# Mutational analysis of a minibinder against a YdhG-like protein

The target is a YdhG-like domain-containing protein from an unclassified Candidatus Dadabacteria organism, possibly a single domain of it. The site is a patch of strands and loops that mixes aromatic and basic side chains, and the binder is an 89-residue helical miniprotein.

Target sequence: MTIDEYMAKVPAGRRGRVEEIMGRTRSWFPDARITIRYRIPTFVIGRNWVSVANQKGYVSVYTCSQEHIAPYIEKHPGIKHGTGCLNFRDRDEIDFGDLMEVVSRALTMKKA

Starting binder: SKKLSPAEVERIFKEYIAELEKAAAKQPPKVKKMMEKQLAKIKEGYKKGDPEIADEALDELADILLKHVIDDTAMNVFLQLAMVLEYHN

Predicted complex (target, then binder):
């Protein structure tokens, strides 16, 4: 499955949001490789990664650690999240300045 | 920066595996068997500390979930499990 094939399956009402998150991530980290991992778009730098997925109830940003998302959820306590992931419902605004910090941590922090 | 302890990782792993086993139990017998096969491999990879075994089984389970199991909860739990395994392996 290619990125274009994935995007074609995203519902029209969700596609713009997924595209914006991916486009900004590409702009912030132009050297990141983009691939499909676990059937979802994933940006990779070395052993570091961040993924973006459309889910039934939200668009999710997945990282491998709670410490990557911590700055975002401290500033935005109403946002749904899991361990290492942010879950943006349609009514949620995305703060792309604060999301940039999450993505930066996911793609550049050394895995301990 | 703070990371999960080995005990916390094991607790979360067991919790997420149990949720995926519940999701498998709701499926027709063929899909249930397919999911259980991959869940067994994920558990084996975790026990051995072998990320390659677990990663192959995670990728296959993702395919099963997308093709046969339309459940946001199961897919979200799966992705969080994959994240925990990668962070602590």
């Amino acid at each position: 499955m290619t990125i274009d094939e994935y995007m074609a399956k995203v519902p029209a009402g969700r596609r713009g949001r997924v595209e914006e998150i991916m486009g900004r991530t590409r702009s912030w980290f132009p050297d990141a490789r983009i691939t499909i991992r676990y059937r979802i778009p994933t940006f990779v730098i070395g052993r570091n990664w961040v993924s973006v997925a459309n889910q039934k109830g939200y668009v999710s940003v997945y990282t491998c650690s709670q410490e990557h998302i911590a700055p975002y959820i401290e500033k935005h306590p109403g946002i749904k999240h899991g361990t290492g992931c942010l879950n943006f419902r349609d009514r949620d605004e995305i703060d792309f300045g604060d999301l940039m910090e999450v993505v930066s941590r996911a793609l550049t922090m050394k895995k301990a | 920066s703070k990371k999960l302890s080995p005990a916390e990782v094991e607790r979360i792993f067991k919790e997420y595996i149990a949720e995926l086993e519940k999701a498998a139990a709701k499926q027709p017998p063929k899909v249930k068997k397919m999911m259980e096969k991959q869940l067994a491999k994920i558990k084996e990879g975790y026990k051995k500390g072998d990320p390659e075994i677990a990663d192959e089984a995670l990728d296959e389970l993702a395919d099963i979930l997308l093709k046969h199991v339309i459940d946001d909860t199961a897919m979200n739990v799966f992705l969080q499990l994959a994240m925990v395994l990668e962070y602590h392996n």

All structures are computed, and each change in binding reflects a prediction model's assessment of the interface rather than a measurement. Every mutant is compared with the parent sequence, the best design up to that point.

## 1. D63->E/I70->P/N76->Q/M83->E

According to the prediction, D63->E/I70->P/N76->Q/M83->E makes the binder better at holding the target. In helix 4, N76 only grazes the target, whereas the longer Q76 reaches target G84 and hydrogen-bonds to the backbone of target C85. E83 trades methionine's contact with target C64 for a hydrogen bond to target W49 and a salt bridge to target K111. E63 stays against target R39 without the earlier salt bridge, and P70 brushes target Y58. The new polar contacts may explain the gain, but no single mutation can be credited. All four are carried forward.

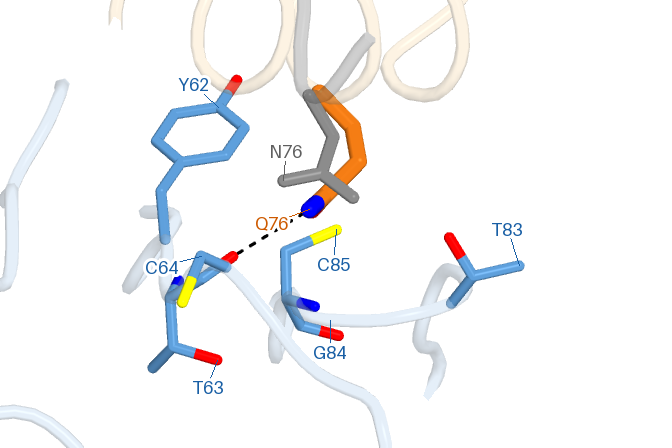
N76->Q near target T83, G84 and C85, with the old binder laid onto the new pose, the old side chain gray, the new one orange and target residues blue. Throughout, dashed lines are the polar contacts of just the one model drawn; some don't hold up in repeat predictions, and the text doesn't count them.

## 2. A62->S

A62->S probably leaves the binder binding the target less tightly. Both side chains lie against target Y38 from helix 3, and binder P70 gains a backbone hydrogen bond to target Y58. The likely cost is a hydroxyl placed where a small nonpolar group suits the aromatic ring better.

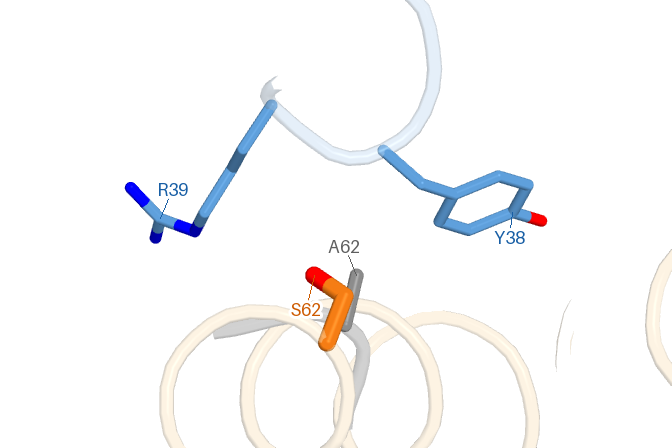
A62->S with target Y38 and R39.

## 3. L79->I

The L79->I mutant is expected to bind more weakly than the parent sequence. Isoleucine keeps leucine's contacts with target W49 and Y62, and binder E60 gains a salt bridge to target R39, but binder D72 loses its hydrogen bonds to target Q55, S60 and Y62. Branching closer to the backbone may shift how helix 4 sits, disturbing the preceding loop.

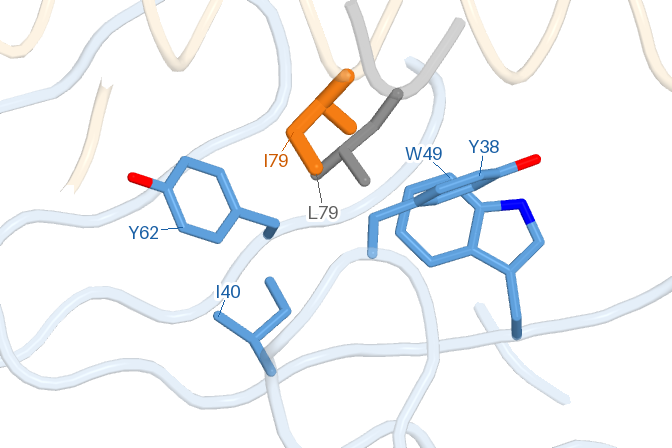
L79->I among target Y38, I40, W49 and Y62.

## 4. S1->G/E63->A

Applied to this binder, S1->G/E63->A is predicted to be neutral for binding. Neither residue at position 1 makes a lasting target contact. A63 only skims target R39, which E63 lies against, while binder Q80 gains contact with target C64. The glutamate appears dispensable here, although the two mutations could offset each other. The parent sequence is retained.

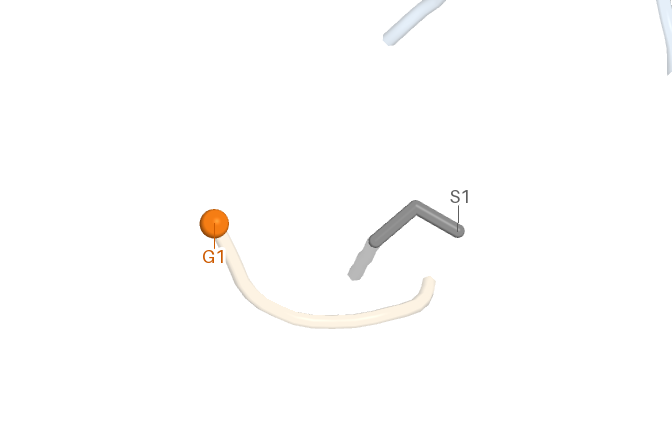
S1->G, with the old binder laid onto the new pose and no target residue close enough to draw.

## 5. A62->Y

When A62->Y is assessed, predicted binding is far weaker than for the parent sequence. The alanine fits against target Y38, but the mutant cannot be placed reliably on the target, so its contacts are unknown. A tyrosine ring probably finds no room, and together with the serine result this suggests a position that needs to be both small and nonpolar.

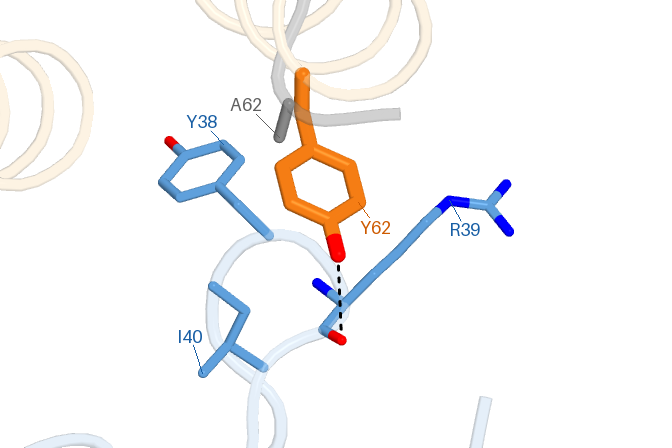
A62->Y with target Y38, R39 and I40.

## 6. M75->F

By the prediction, M75->F improves the binder's hold on the target. Methionine in helix 4 touches target Y62, while phenylalanine reaches both Y62 and I40. The broad, rigid ring plausibly covers this hydrophobic surface better, outweighing the loss of binder D72's hydrogen bond to target Q55 and binder Y87's contact with target R47. F75 joins the parent sequence.

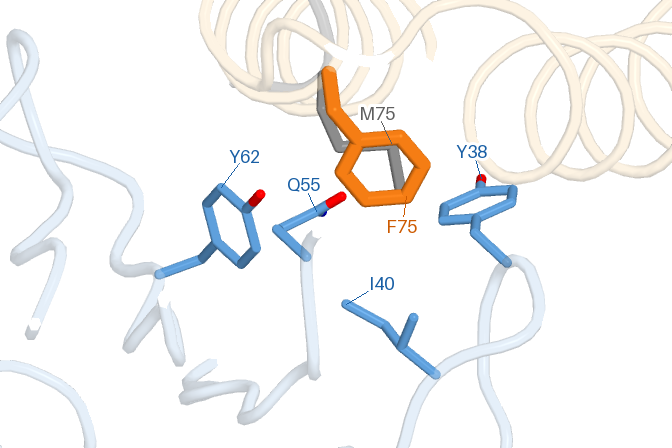
M75->F among target Y38, I40, Q55 and Y62.

## 7. D72->S/Q80->F

D72->S/Q80->F probably leaves the binder binding more tightly. In the loop, S72 gives up aspartate's contact with target Q55 but still hydrogen-bonds to target Y58, S60, Y62 and N87, so these partners seem not to need a charge. F80 replaces a hydrogen bond to target T83 with packing against T83 and C64, and binder Q76 adds a hydrogen bond to the backbone of target G84. Either mutation could be responsible, and both are kept.

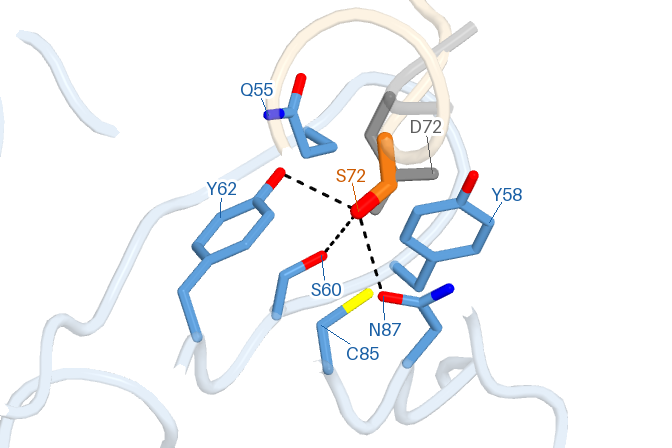
D72->S with target Y58, S60, Y62 and N87.

## 8. Y46->F

In the model, the Y46->F mutant seems to bind more strongly than the parent sequence. This helix 2 position has no persistent target contact with either residue, and the interface gains only a contact between binder E83 and target C64. Removing the hydroxyl might improve the binder's own packing, but the contacts offer little explanation. F46 is carried forward.

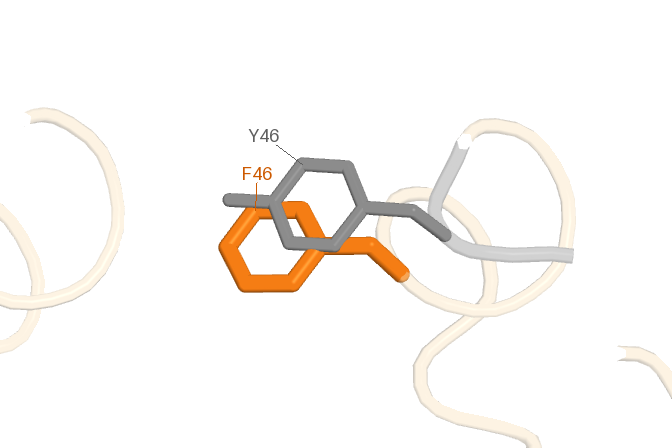
Y46->F, with no target residue near enough to show.

## 9. Y16->K

Y16->K is predicted to be highly detrimental to binding. Although Y16 hydrogen-bonds to target T83 in the starting design, neither it nor the lysine now makes a lasting target contact. Some packing is gained elsewhere, but binder Q76 loses its hydrogen bonds to the target backbone at G84 and C85, and binder F80 leaves target T83. The helix 1 tyrosine may therefore help to position helix 4.

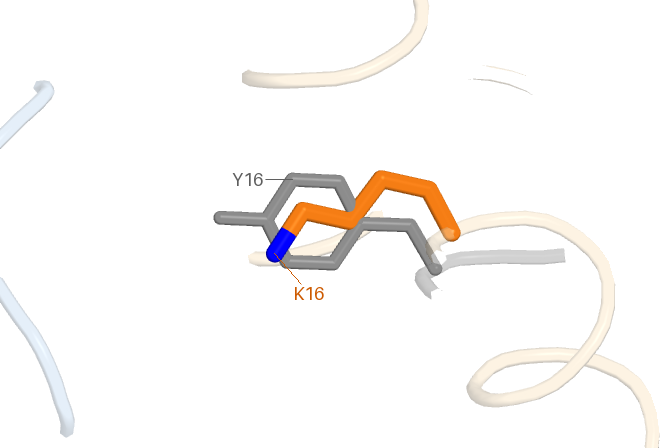
Y16->K, with no target residue within drawing range.

## 10. L58->H/P70->V/D71->E/E83->A

For L58->H/P70->V/D71->E/E83->A, computed binding is much weaker than for the parent sequence, and no dependable pose emerges. In the parent, L58 meets target Y38, P70 meets target K56, and D71 hydrogen-bonds to the target backbone at K56 and G57. E83 engages target W49, C64 and K111, and alanine cannot supply its polar interactions. With several parts of the interface altered together, the loss cannot be assigned to one.

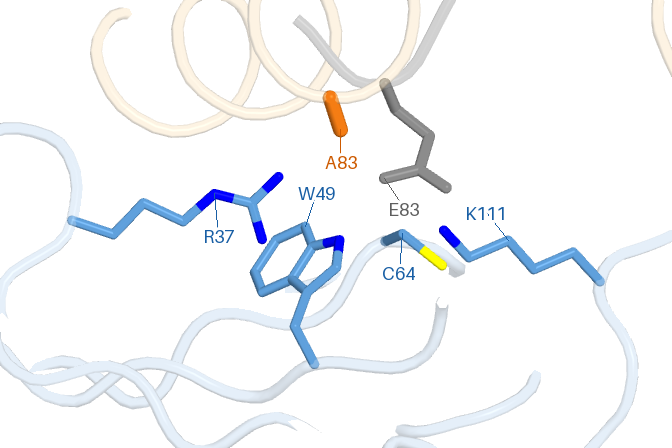
E83->A with target R37, W49, C64 and K111.

## 11. I12->K

According to the prediction, I12->K makes the binder worse at holding the target. Neither residue at this helix 1 position engages the target. Binder S1 gains contact with target K110, but binder D59 and E60 lose their interactions with target R39, and binder E83 leaves target C64. Replacing a hydrophobic side chain with a charged one may unsettle the binder's fold.

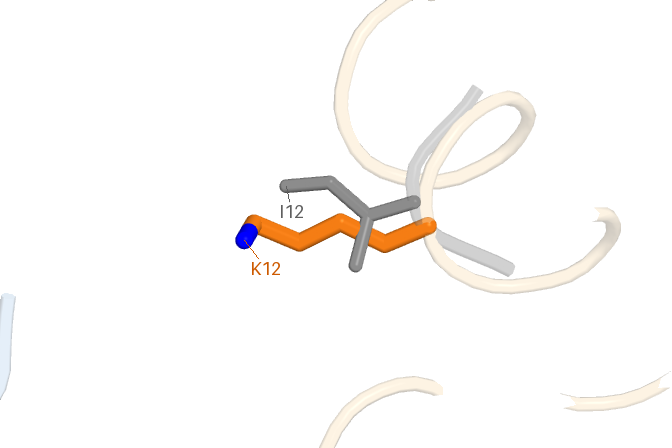
I12->K, with no target residue close enough to draw.

## 12. S1->T/L58->R/E60->I/E83->Q

S1->T/L58->R/E60->I/E83->Q probably leaves the binder binding far less tightly. I60 cannot form glutamate's salt bridge to target R39. Q83 still touches target C64 but loses the hydrogen bond to W49 and the salt bridge to K111. R58 stays against target Y38 and adds a hydrogen bond to it, while T1 exchanges contact with target A112 for a glancing one with K111. Removing acids and adding an arginine opposite basic residues is a plausible cause, though the individual effects are unresolved.

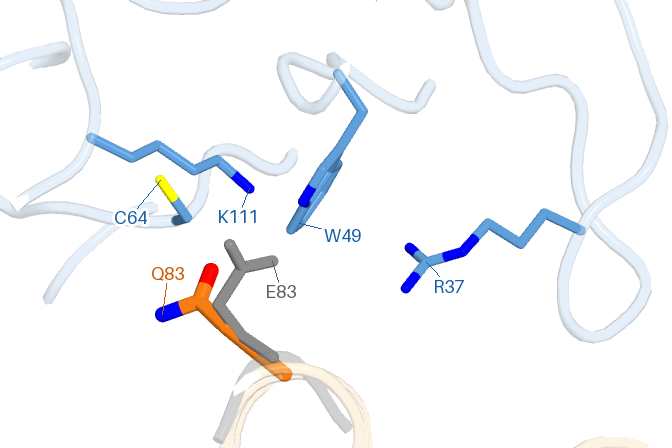
E83->Q with target R37, W49, C64 and K111.

## 13. F75->M

The F75->M mutant is expected to bind less strongly than the parent sequence. The restored methionine keeps contact with target Y62 but not I40. Binder Q76 and E83 also lose packing against target C85 and C64, respectively. This reversal of mutant 6 supports the inference that a ring spanning target I40 and Y62 is useful.

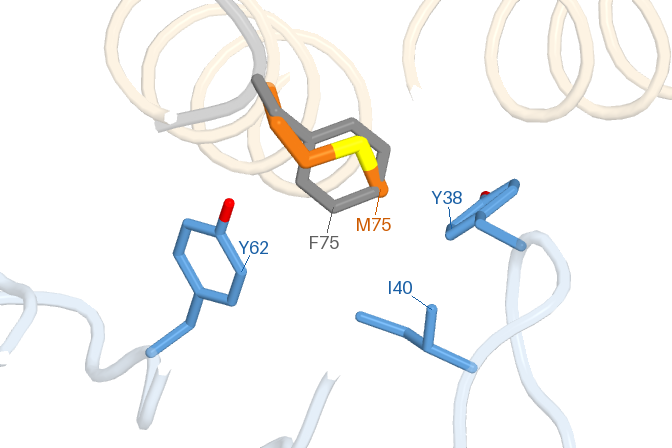
F75->M with target Y38, I40 and Y62.

## 14. E83->K

Applied to this binder, E83->K is predicted to be severely detrimental to binding. Glutamate's hydrogen bond to target W49, contact with C64 and salt bridge to K111 give way to a positive charge beside target K111. Binder D59 also loses contact with target R39. This single mutation shows the sensitivity of position 83, probably through both lost attraction and new repulsion.

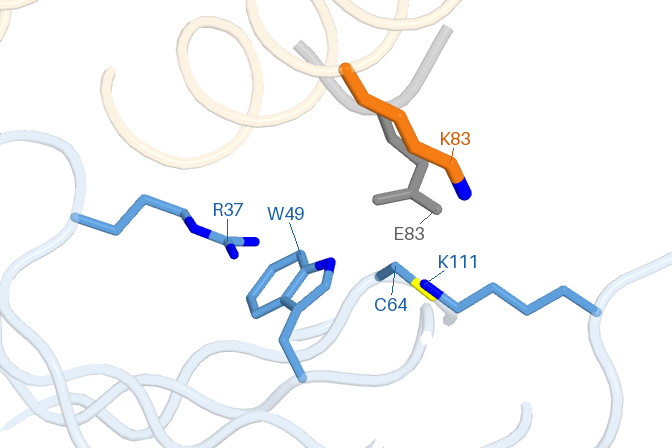
E83->K with target R37, W49, C64 and K111.

## 15. F78->L

When F78->L is assessed, predicted binding is stronger than for the parent sequence. Both helix 4 side chains rest against target Y38. With leucine, binder D55 also touches and hydrogen-bonds to Y38, and the backbone of binder D71 hydrogen-bonds to target Q55, although binder E86 loses its salt bridge to target R37. The smaller residue may let the target tyrosine settle better between helices 3 and 4. L78 is kept.

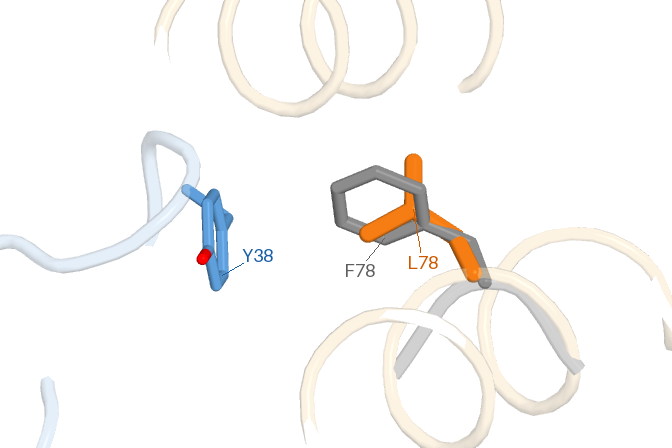
F78->L beside target Y38.

## 16. L58->F

By the prediction, L58->F greatly weakens the binder's hold on the target. Phenylalanine still touches target Y38 from helix 3, but binder D55 loses its hydrogen bond and contact with that residue, and binder D59 leaves target R39. New contacts between binder S72 and target Y58 do not compensate. The larger ring probably crowds the space around target Y38.

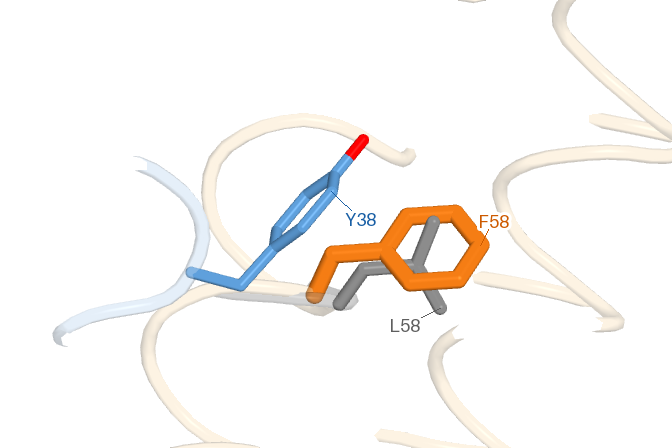
L58->F beside target Y38.

## 17. F75->Y

F75->Y probably leaves the binder binding about as tightly as before. Tyrosine preserves the contacts with target I40 and Y62 and adds a hydrogen bond to the backbone of target Y38, while binder Q76 loses packing against target C85. The shared ring seems to be what matters, with no net benefit from the hydroxyl. F75 stays.

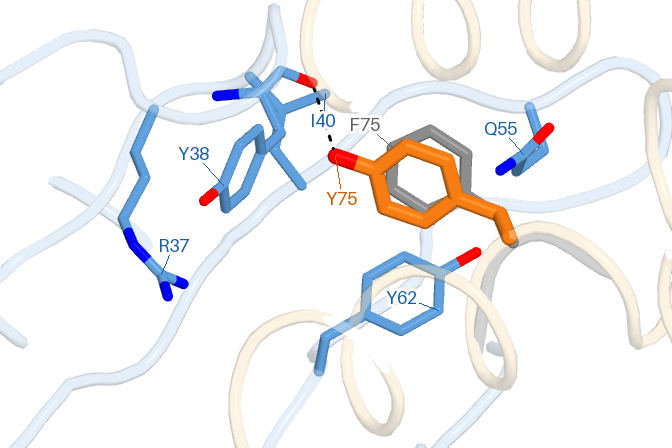
F75->Y with target Y38, I40 and Y62.

## 18. E63->D

In the model, the E63->D mutant seems to bind about as strongly as the parent sequence. At this stage, both acids lie against target R39 and form a salt bridge with it. The flexible arginine can presumably accommodate either length, and the neutral alanine-containing mutant 4 also suggests a tolerant position. E63 is retained.

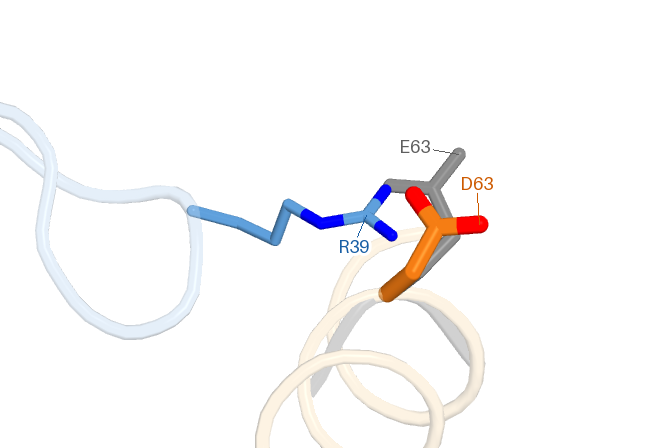
E63->D beside target R39.

## 19. L79->F

L79->F is predicted to be detrimental to binding. Phenylalanine adds target Y38 and I40 to leucine's contacts with W49 and Y62. In the preceding loop, binder P70 and S72 gain hydrogen bonds, but binder D71 loses its contact with target K56 and its hydrogen bonds to the target backbone at K56 and G57. As with isoleucine, a different shape at position 79 appears to rearrange this loop unfavorably.

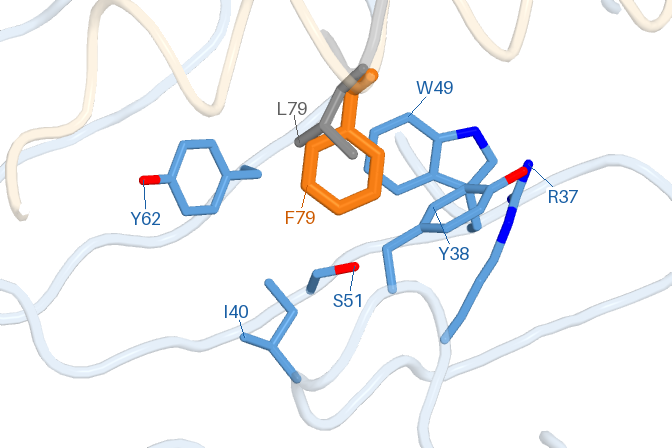
L79->F among target Y38, I40, W49 and Y62.

## Final design and preferences of the target

The best design is mutant 15, which carries Y46->F/D63->E/I70->P/D72->S/M75->F/N76->Q/F78->L/Q80->F/M83->E. It is predicted to bind far better than the starting binder, with a confidently modelled interface.

Final binder: SKKLSPAEVERIFKEYIAELEKAAAKQPPKVKKMMEKQLAKIKEGFKKGDPEIADEALDELAEILLKHVPDSTAFQVLLFLAEVLEYHN

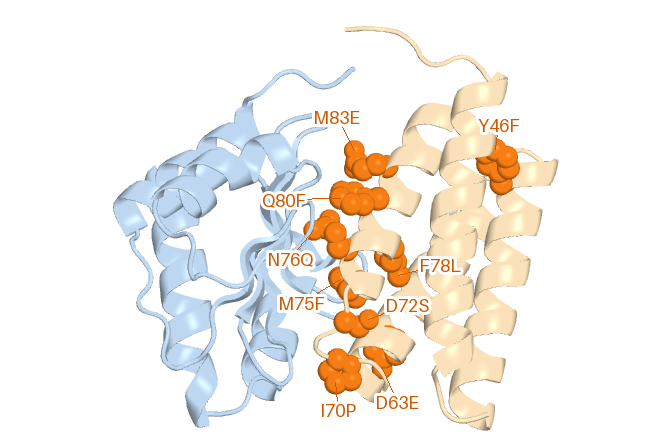
The whole final complex, with the target pale blue, the binder pale orange and side chains that differ from the start as orange spheres.

The predictions favor a closely fitted hydrophobic center. Target Y38 is best met by modest nonpolar side chains, namely binder L58, A62, L78 and A82, with a hydrogen bond from binder D55. Target I40 and Y62 favor an aromatic ring at binder position 75, either phenylalanine or tyrosine. Against target W49 and Y62, leucine at position 79 is preferred to isoleucine or phenylalanine.

Around this center, the predictions favor glutamate at binder position 83, facing target W49 and K111. Binder D59, E60 and E63 pair with target R39, though position 63 is forgiving. Binder D71 and Q76 hydrogen-bond to the target backbone, and binder F80 covers target C64 and T83, but none of these is tested alone.

The changes to avoid, by these predictions, are aromatic bulk at binder positions 58, 62 and 78, a hydroxyl at 62 and a positive charge at 83. Away from the interface, lysine is disfavored in place of binder I12 or Y16, and phenylalanine is preferred to tyrosine at 46, probably because these residues support the helices that meet the target.